Side-chain replacements in a minibinder against a Cytophagales ABM domain protein

The starting design is a 67-residue minibinder that rests two helices and its N-terminal loop against the target, an ABM domain-containing protein from Cytophagales.

Target sequence: MMALSSCTMVLNDKKPVDTTNEVYSVIWKYQIQPEYRGTFEKEYGSTGTWADLFQQSEYYRGSFLHKDENEPNTYVLIDTWVNKQTYEDFKKQNAQRYNELSKQFEYLYATEEKIGGYNWVK

Starting binder sequence: QPSPLHDDNMSLEEREEYLIERIIRLIERLIEMLKSGKSKPSKIIATIRNIIAIITQLLKVLAKMAQ

The binder's loop reaches target residues that include Trp28, Tyr98 and Glu112. Helix 1 lies along the target helix bearing Lys103, Glu106 and Tyr107, while helix 2 covers the target's Gln33, Glu35, Tyr36 and Ala110. All structures and changes in binding described here come from computation, with nothing measured. Each mutant is made from, and compared with, the best design so far, called the reference.

Mutant 1. My read on P2G is a probable gain in affinity. In the binder's loop, Pro2 packs against the target's Trp28 and Tyr98 and makes a backbone hydrogen bond to Tyr98. Glycine keeps the bond and gives up the packing. Lost contact does not explain a gain, though a more flexible backbone may let the loop settle better. This mutant becomes the reference.

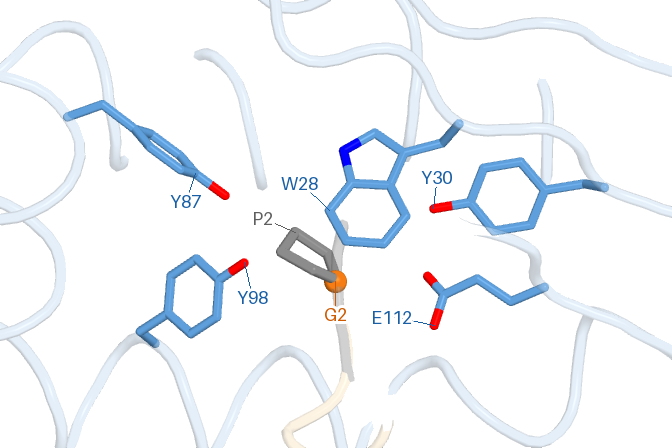
P2G near target Trp28, Tyr98 and Glu112, with the old side chain in gray, the new one in orange and target residues in blue. In every panel, a dashed line is a polar contact in that particular model; the text counts only contacts that most of the models share.

Mutant 2. For L26V, the predicted effect is inconsequential. Leu26 in binder helix 1 lies against the target's Glu106 and Tyr107, and valine reaches both. A shorter hydrophobic side chain apparently serves about as well here. The reference keeps leucine.

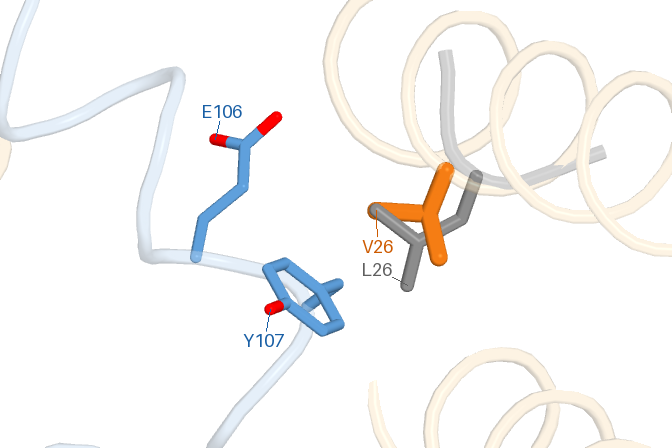
L26V beside target Glu106 and Tyr107.

Mutant 3. The A46M mutant is predicted to engage the target far less strongly than the reference does. Ala46 in binder helix 2 nestles among the target's Gln33, Glu35 and Tyr36. With methionine, no reliable binding arrangement emerges. The likely reason is that a space suited to a methyl group cannot take a long side chain.

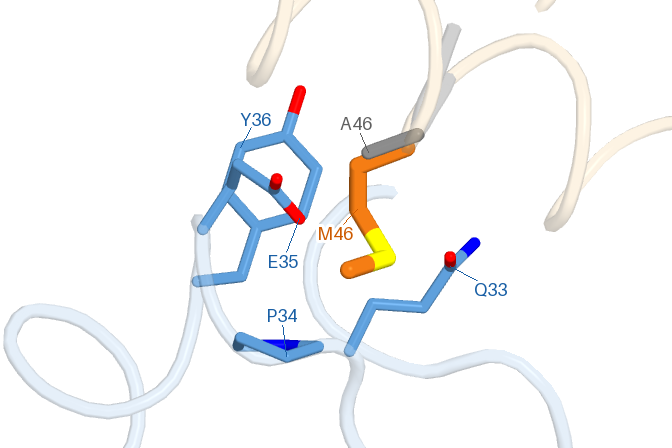
A46M laid onto the earlier design's pose, near target Gln33, Glu35 and Tyr36.

Mutant 4. Set against the reference, K43R is expected to be a weaker binder. Lys43 in binder helix 2 rests on the target's Tyr36, and so does arginine. With both charge and contact preserved, the cause of the loss is unclear.

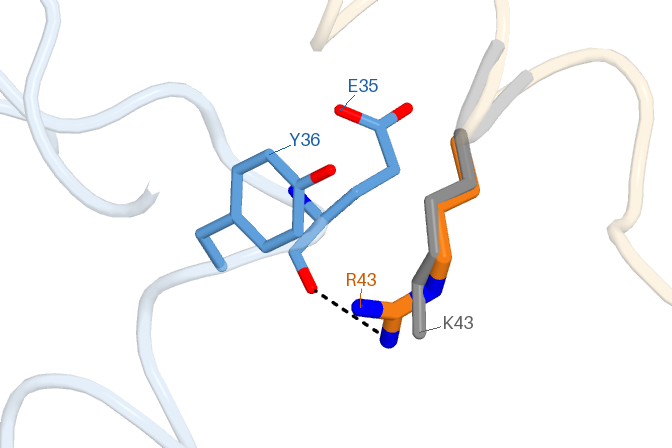
K43R beside target Glu35 and Tyr36.

Mutant 5. N50Q is classed by the prediction as sharply affinity-lowering. Asn50 in binder helix 2 hydrogen-bonds to the target's Gln33 and Tyr107 backbone and packs on Ala110. Glutamine retains these contacts, touches Tyr36 and adds bonds to the backbone of Tyr109 and Ala110, while binder Leu26 loses touch with target Glu106. Despite the added bonds, the longer side chain may fit only by shifting the binder.

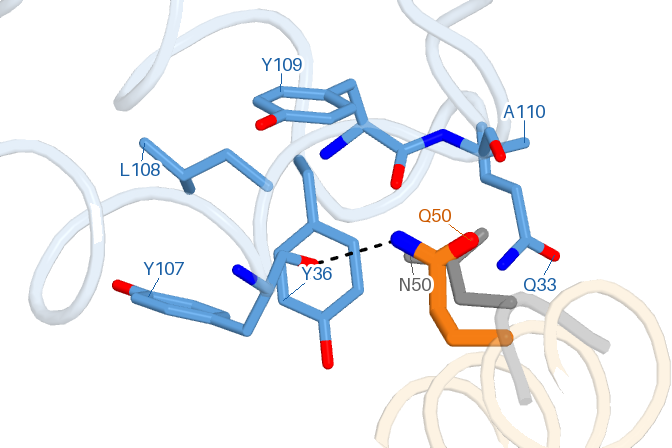
N50Q among target Gln33, Tyr36, Tyr107, Tyr109 and Ala110.

Mutant 6. Modelled in complex with the target, R29Y is seemingly a weaker binder. Arg29 in binder helix 1 lies on the target's Tyr107. Tyrosine packs there too, but the contact between binder Leu26 and target Glu106 goes. A long, positively charged side chain may suit this aromatic ring better than another ring does.

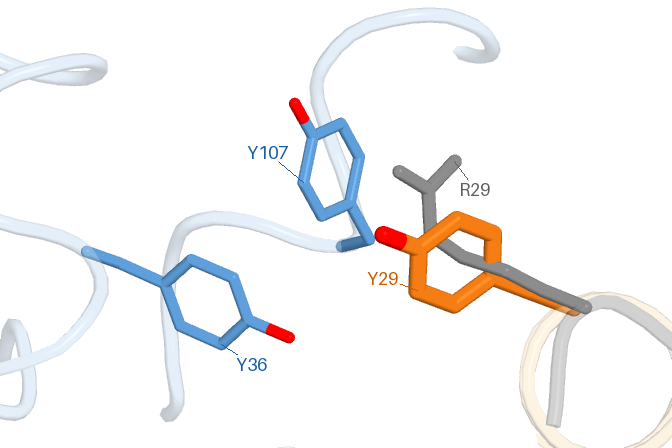
R29Y near target Tyr36 and Tyr107.

Mutant 7. I read K43P as a probable loss in affinity. Where the binder's lysine packs on target Tyr36, proline only grazes Glu35 and Tyr36, and binder Leu26 again leaves target Glu106. Proline offers little reach and can disturb a helix. Since arginine also loses ground, the preference may be for lysine's particular shape.

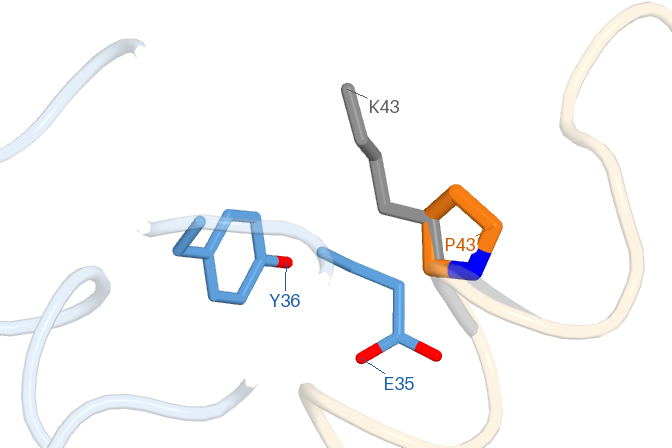
K43P beside target Glu35 and Tyr36.

Mutant 8. The computed verdict on R49I is detrimental. Arg49 in binder helix 2 packs against the target's Gln33, as does isoleucine. The differences lie elsewhere: binder Ser3 loses its side-chain hydrogen bond to target Glu112, binder His6 loses its bond to that residue's backbone, and binder Leu26 parts from Glu106. These distant changes suggest a shift in seating, though its cause is not evident.

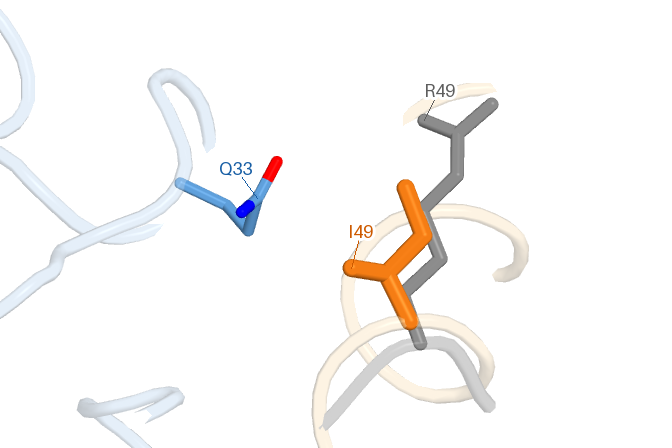
R49I beside target Gln33.

Mutant 9. In the model, N50S holds the target much less strongly than the reference does. Serine keeps the hydrogen bond to target Gln33 but loses the Tyr107 backbone and Ala110. Binder Ala46 and Thr47 both let go of target Tyr36, and binder Leu26 of Glu106, although binder Lys43 now meets Glu35. Serine seems too short to bridge the site, which, taken with glutamine, points to a strict length requirement.

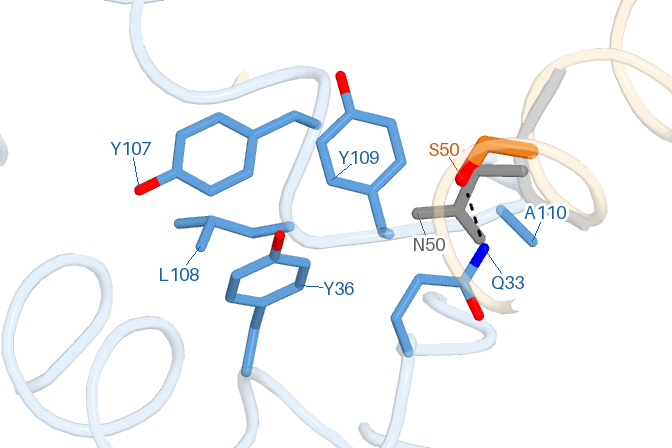
N50S among target Gln33, Tyr36, Tyr107 and Ala110.

Mutant 10. Compared with the reference, A46H is predicted to be a far weaker binder. An imidazole ring replaces the binder's methyl group beside target Gln33, Glu35 and Tyr36, and the complex can no longer be modelled with confidence. Histidine and methionine differ in chemistry but are both much larger than alanine, so crowding is the plausible common cause.

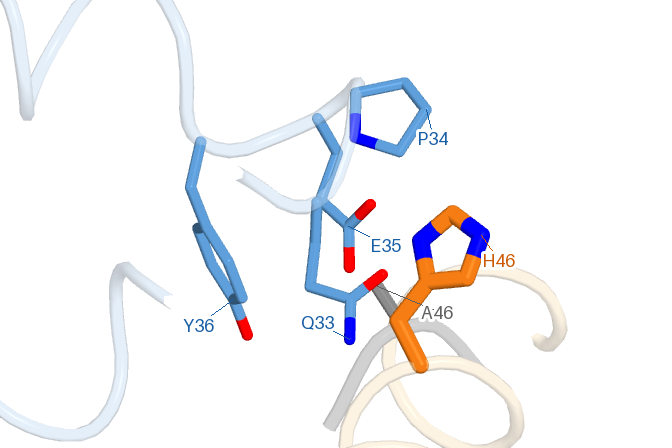
A46H near target Gln33, Glu35 and Tyr36.

Mutant 11. The prediction marks R25E as strongly affinity-lowering. Arg25 in binder helix 1 forms a salt bridge with the target's Glu106 and packs on Lys103, despite their shared positive charge. The glutamate mutant finds no dependable placement. An acid might complement Lys103, but forfeiting the salt bridge and facing Glu106 with a like charge probably matters more.

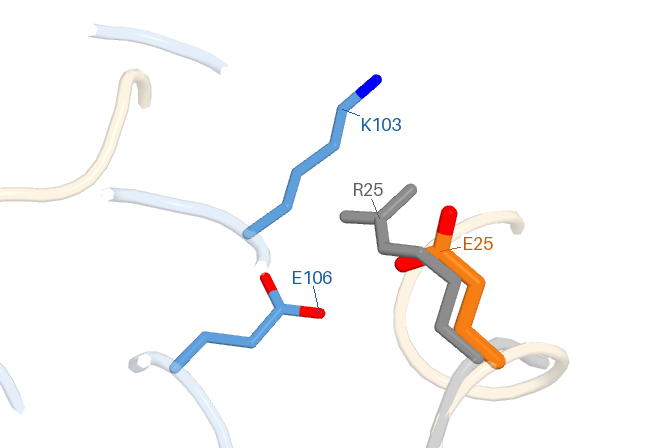
R25E laid onto the earlier design's pose, near target Lys103 and Glu106.

Mutant 12. As modelled, S3N appears to bind more weakly. Ser3 in the binder's loop hydrogen-bonds to the target's Glu112 through both backbone and side chain. Asn3 instead makes a backbone bond to target Ser102, and binder His6 loses its packing on Glu112 and its bond to that residue's backbone. The larger side chain seems to draw the loop off its anchor.

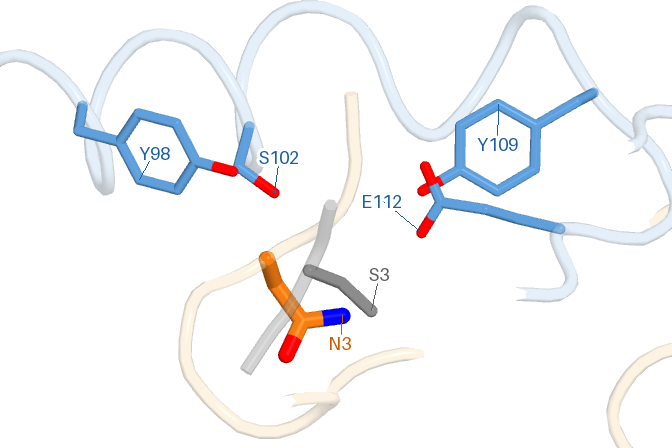
S3N near target Ser102 and Glu112.

Mutant 13. My reading of R29N is a probable large loss in affinity. Asparagine scarcely reaches the target's Tyr107, which arginine lies against. Binder Leu26 loses target Glu106, and the contact with target Glu35 passes from binder Ala46 to Lys43. Tyrosine keeps the packing at this position and costs less, so reach likely matters, with positive charge perhaps adding to it.

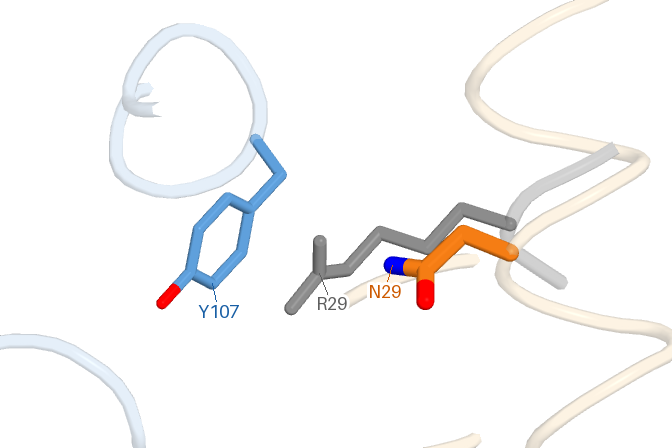
R29N beside target Tyr107.

Mutant 14. N50V comes out as detrimental in the prediction. Valine packs on the target's Gln33 and Tyr109 but cannot make asparagine's hydrogen bonds, and it loses Ala110. Binder Leu26 also separates from target Glu106. The penalty is smaller than for glutamine or serine, so a close fit may count for more here than simply being polar.

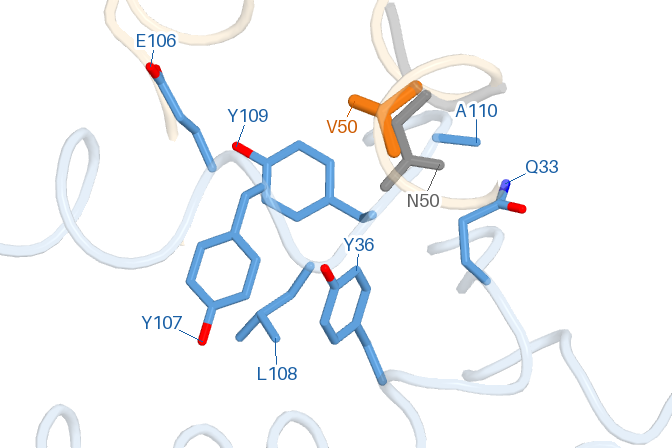
N50V among target Gln33, Tyr107, Tyr109 and Ala110.

Mutant 15. The R22K mutant is computed to engage the target more strongly than the reference does. Arg22 in binder helix 1 makes a salt bridge to target Glu106, packs on Glu106 and Tyr109, and hydrogen-bonds to both backbones. Lysine keeps only the packing on Glu106. Binder Arg29 gains a hydrogen bond to target Tyr107, while binder Ser3 loses its side-chain bond to Glu112. The contacts do not readily explain the gain, though a slimmer cation may let the helix seat better. This mutant, which also carries P2G, becomes the reference.

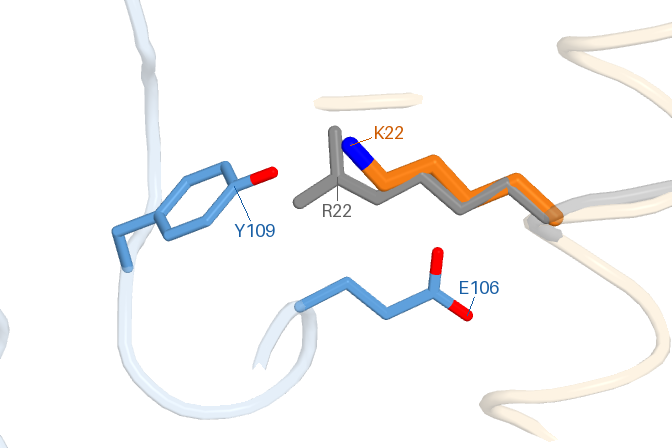
R22K beside target Glu106 and Tyr109.

Mutant 16. Against the new reference, L26K is expected to be a much weaker binder. Leucine covers target Glu106 and Tyr107, whereas the lysine mutant yields no trustworthy complex. Since valine is tolerated, the position probably needs a nonpolar side chain. A charge here would also sit among the binder's Lys22, Arg25 and Arg29.

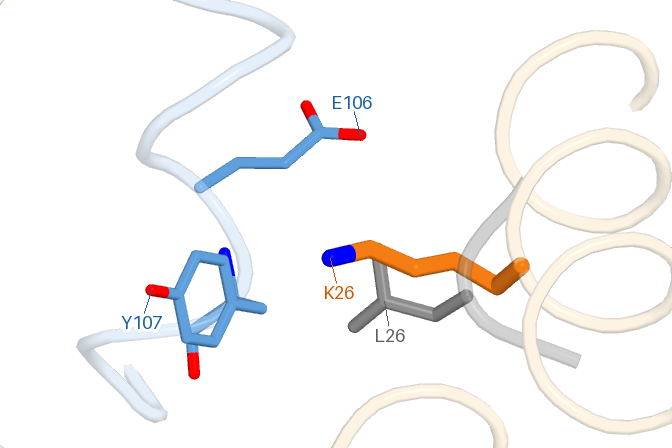
L26K beside target Glu106 and Tyr107.

Mutant 17. R25S is predicted to be severely affinity-lowering. Serine is too short to replace arginine's salt bridge with target Glu106 or its packing on Lys103, and the binder's placement becomes uncertain. A neutral residue shares glutamate's fate, which suggests that losing the arginine is costly even without added repulsion.

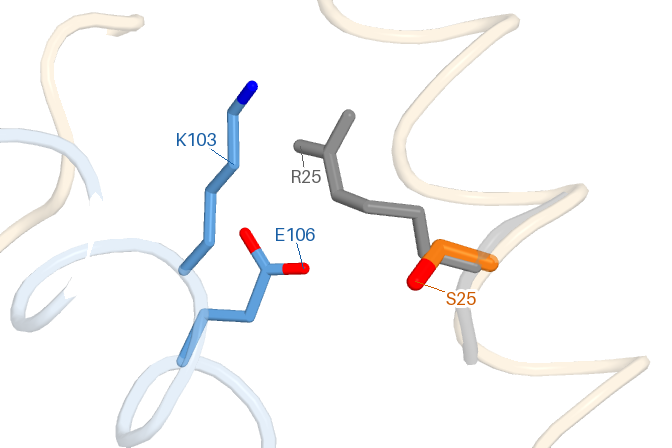
R25S laid onto the earlier design's pose, near target Lys103 and Glu106.

Mutant 18. Modelled with the target, K22L looks to be a far weaker binder. The binder's Lys22 rests on target Glu106, and with leucine no convincing complex forms. Both arginine and lysine support a docked model, so a long, positive side chain seems important near this acid, even without a direct salt bridge.

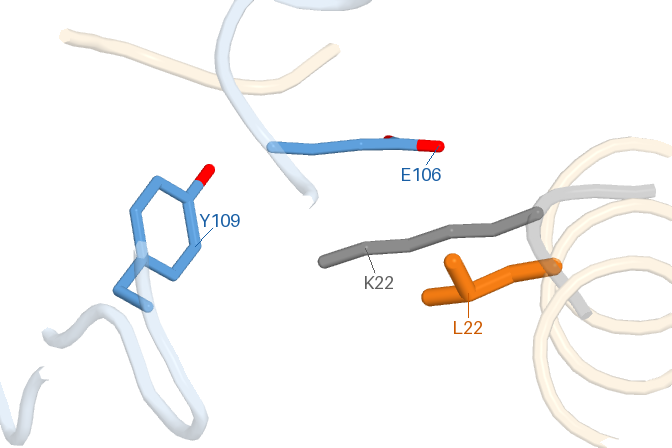
K22L beside target Glu106 and Tyr109.

Mutant 19. My read on T47I is that it probably makes no real difference to affinity. Thr47 in binder helix 2 hydrogen-bonds to target Tyr36, and isoleucine packs on that ring instead. Binder Lys43 gains a backbone bond to Tyr36, and binder Arg29 trades its bond to target Tyr107 for one to the Gln104 backbone. The exchanges appear to balance, and the reference keeps threonine.

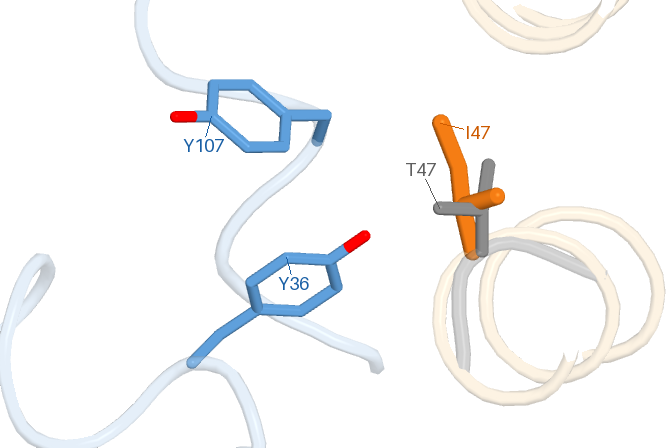
T47I near target Tyr36 and Tyr107.

The best design overall is mutant 15, carrying P2G and R22K. Its interface is modelled with confidence, and it is predicted to bind far better than the starting design.

Final binder sequence: QGSPLHDDNMSLEEREEYLIEKIIRLIERLIEMLKSGKSKPSKIIATIRNIIAIITQLLKVLAKMAQ

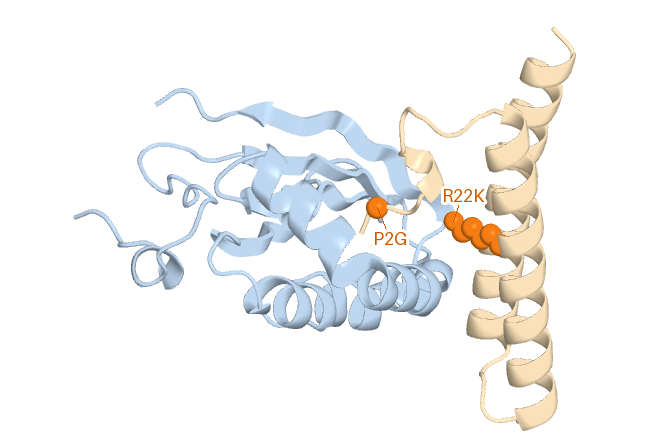
The whole final complex, with the target in pale blue, the binder in pale orange and the replacements P2G and R22K as orange spheres.

On binder helix 1, the predictions favor positive side chains around a nonpolar one. Lys22 and Arg25 face the target's Glu106, Arg29 lies on Tyr107, and leucine or valine at position 26 touches both. They disfavor removing any of these charges or adding one at 26.

On helix 2, the predictions favor a precise fit: a small alanine at 46 against the target's Gln33, Glu35 and Tyr36, and asparagine at 50 linking Gln33 to the Tyr107 backbone. Bulk at 46 and a longer or shorter polar residue at 50 are especially costly. Lys43 and Arg49 are preferred to the alternatives tried, while position 47 accepts threonine or isoleucine against target Tyr36.

In the loop, the predictions favor glycine over proline at 2 and serine over asparagine at 3, with Ser3 and His6 holding the target's Glu112. Binder Gln1, never varied, packs on target Trp50, Phe54 and Leu77 and hydrogen-bonds to Asp79. Extra contacts alone are a poor guide for this target, since both predicted gains come from smaller side chains that touch less of it.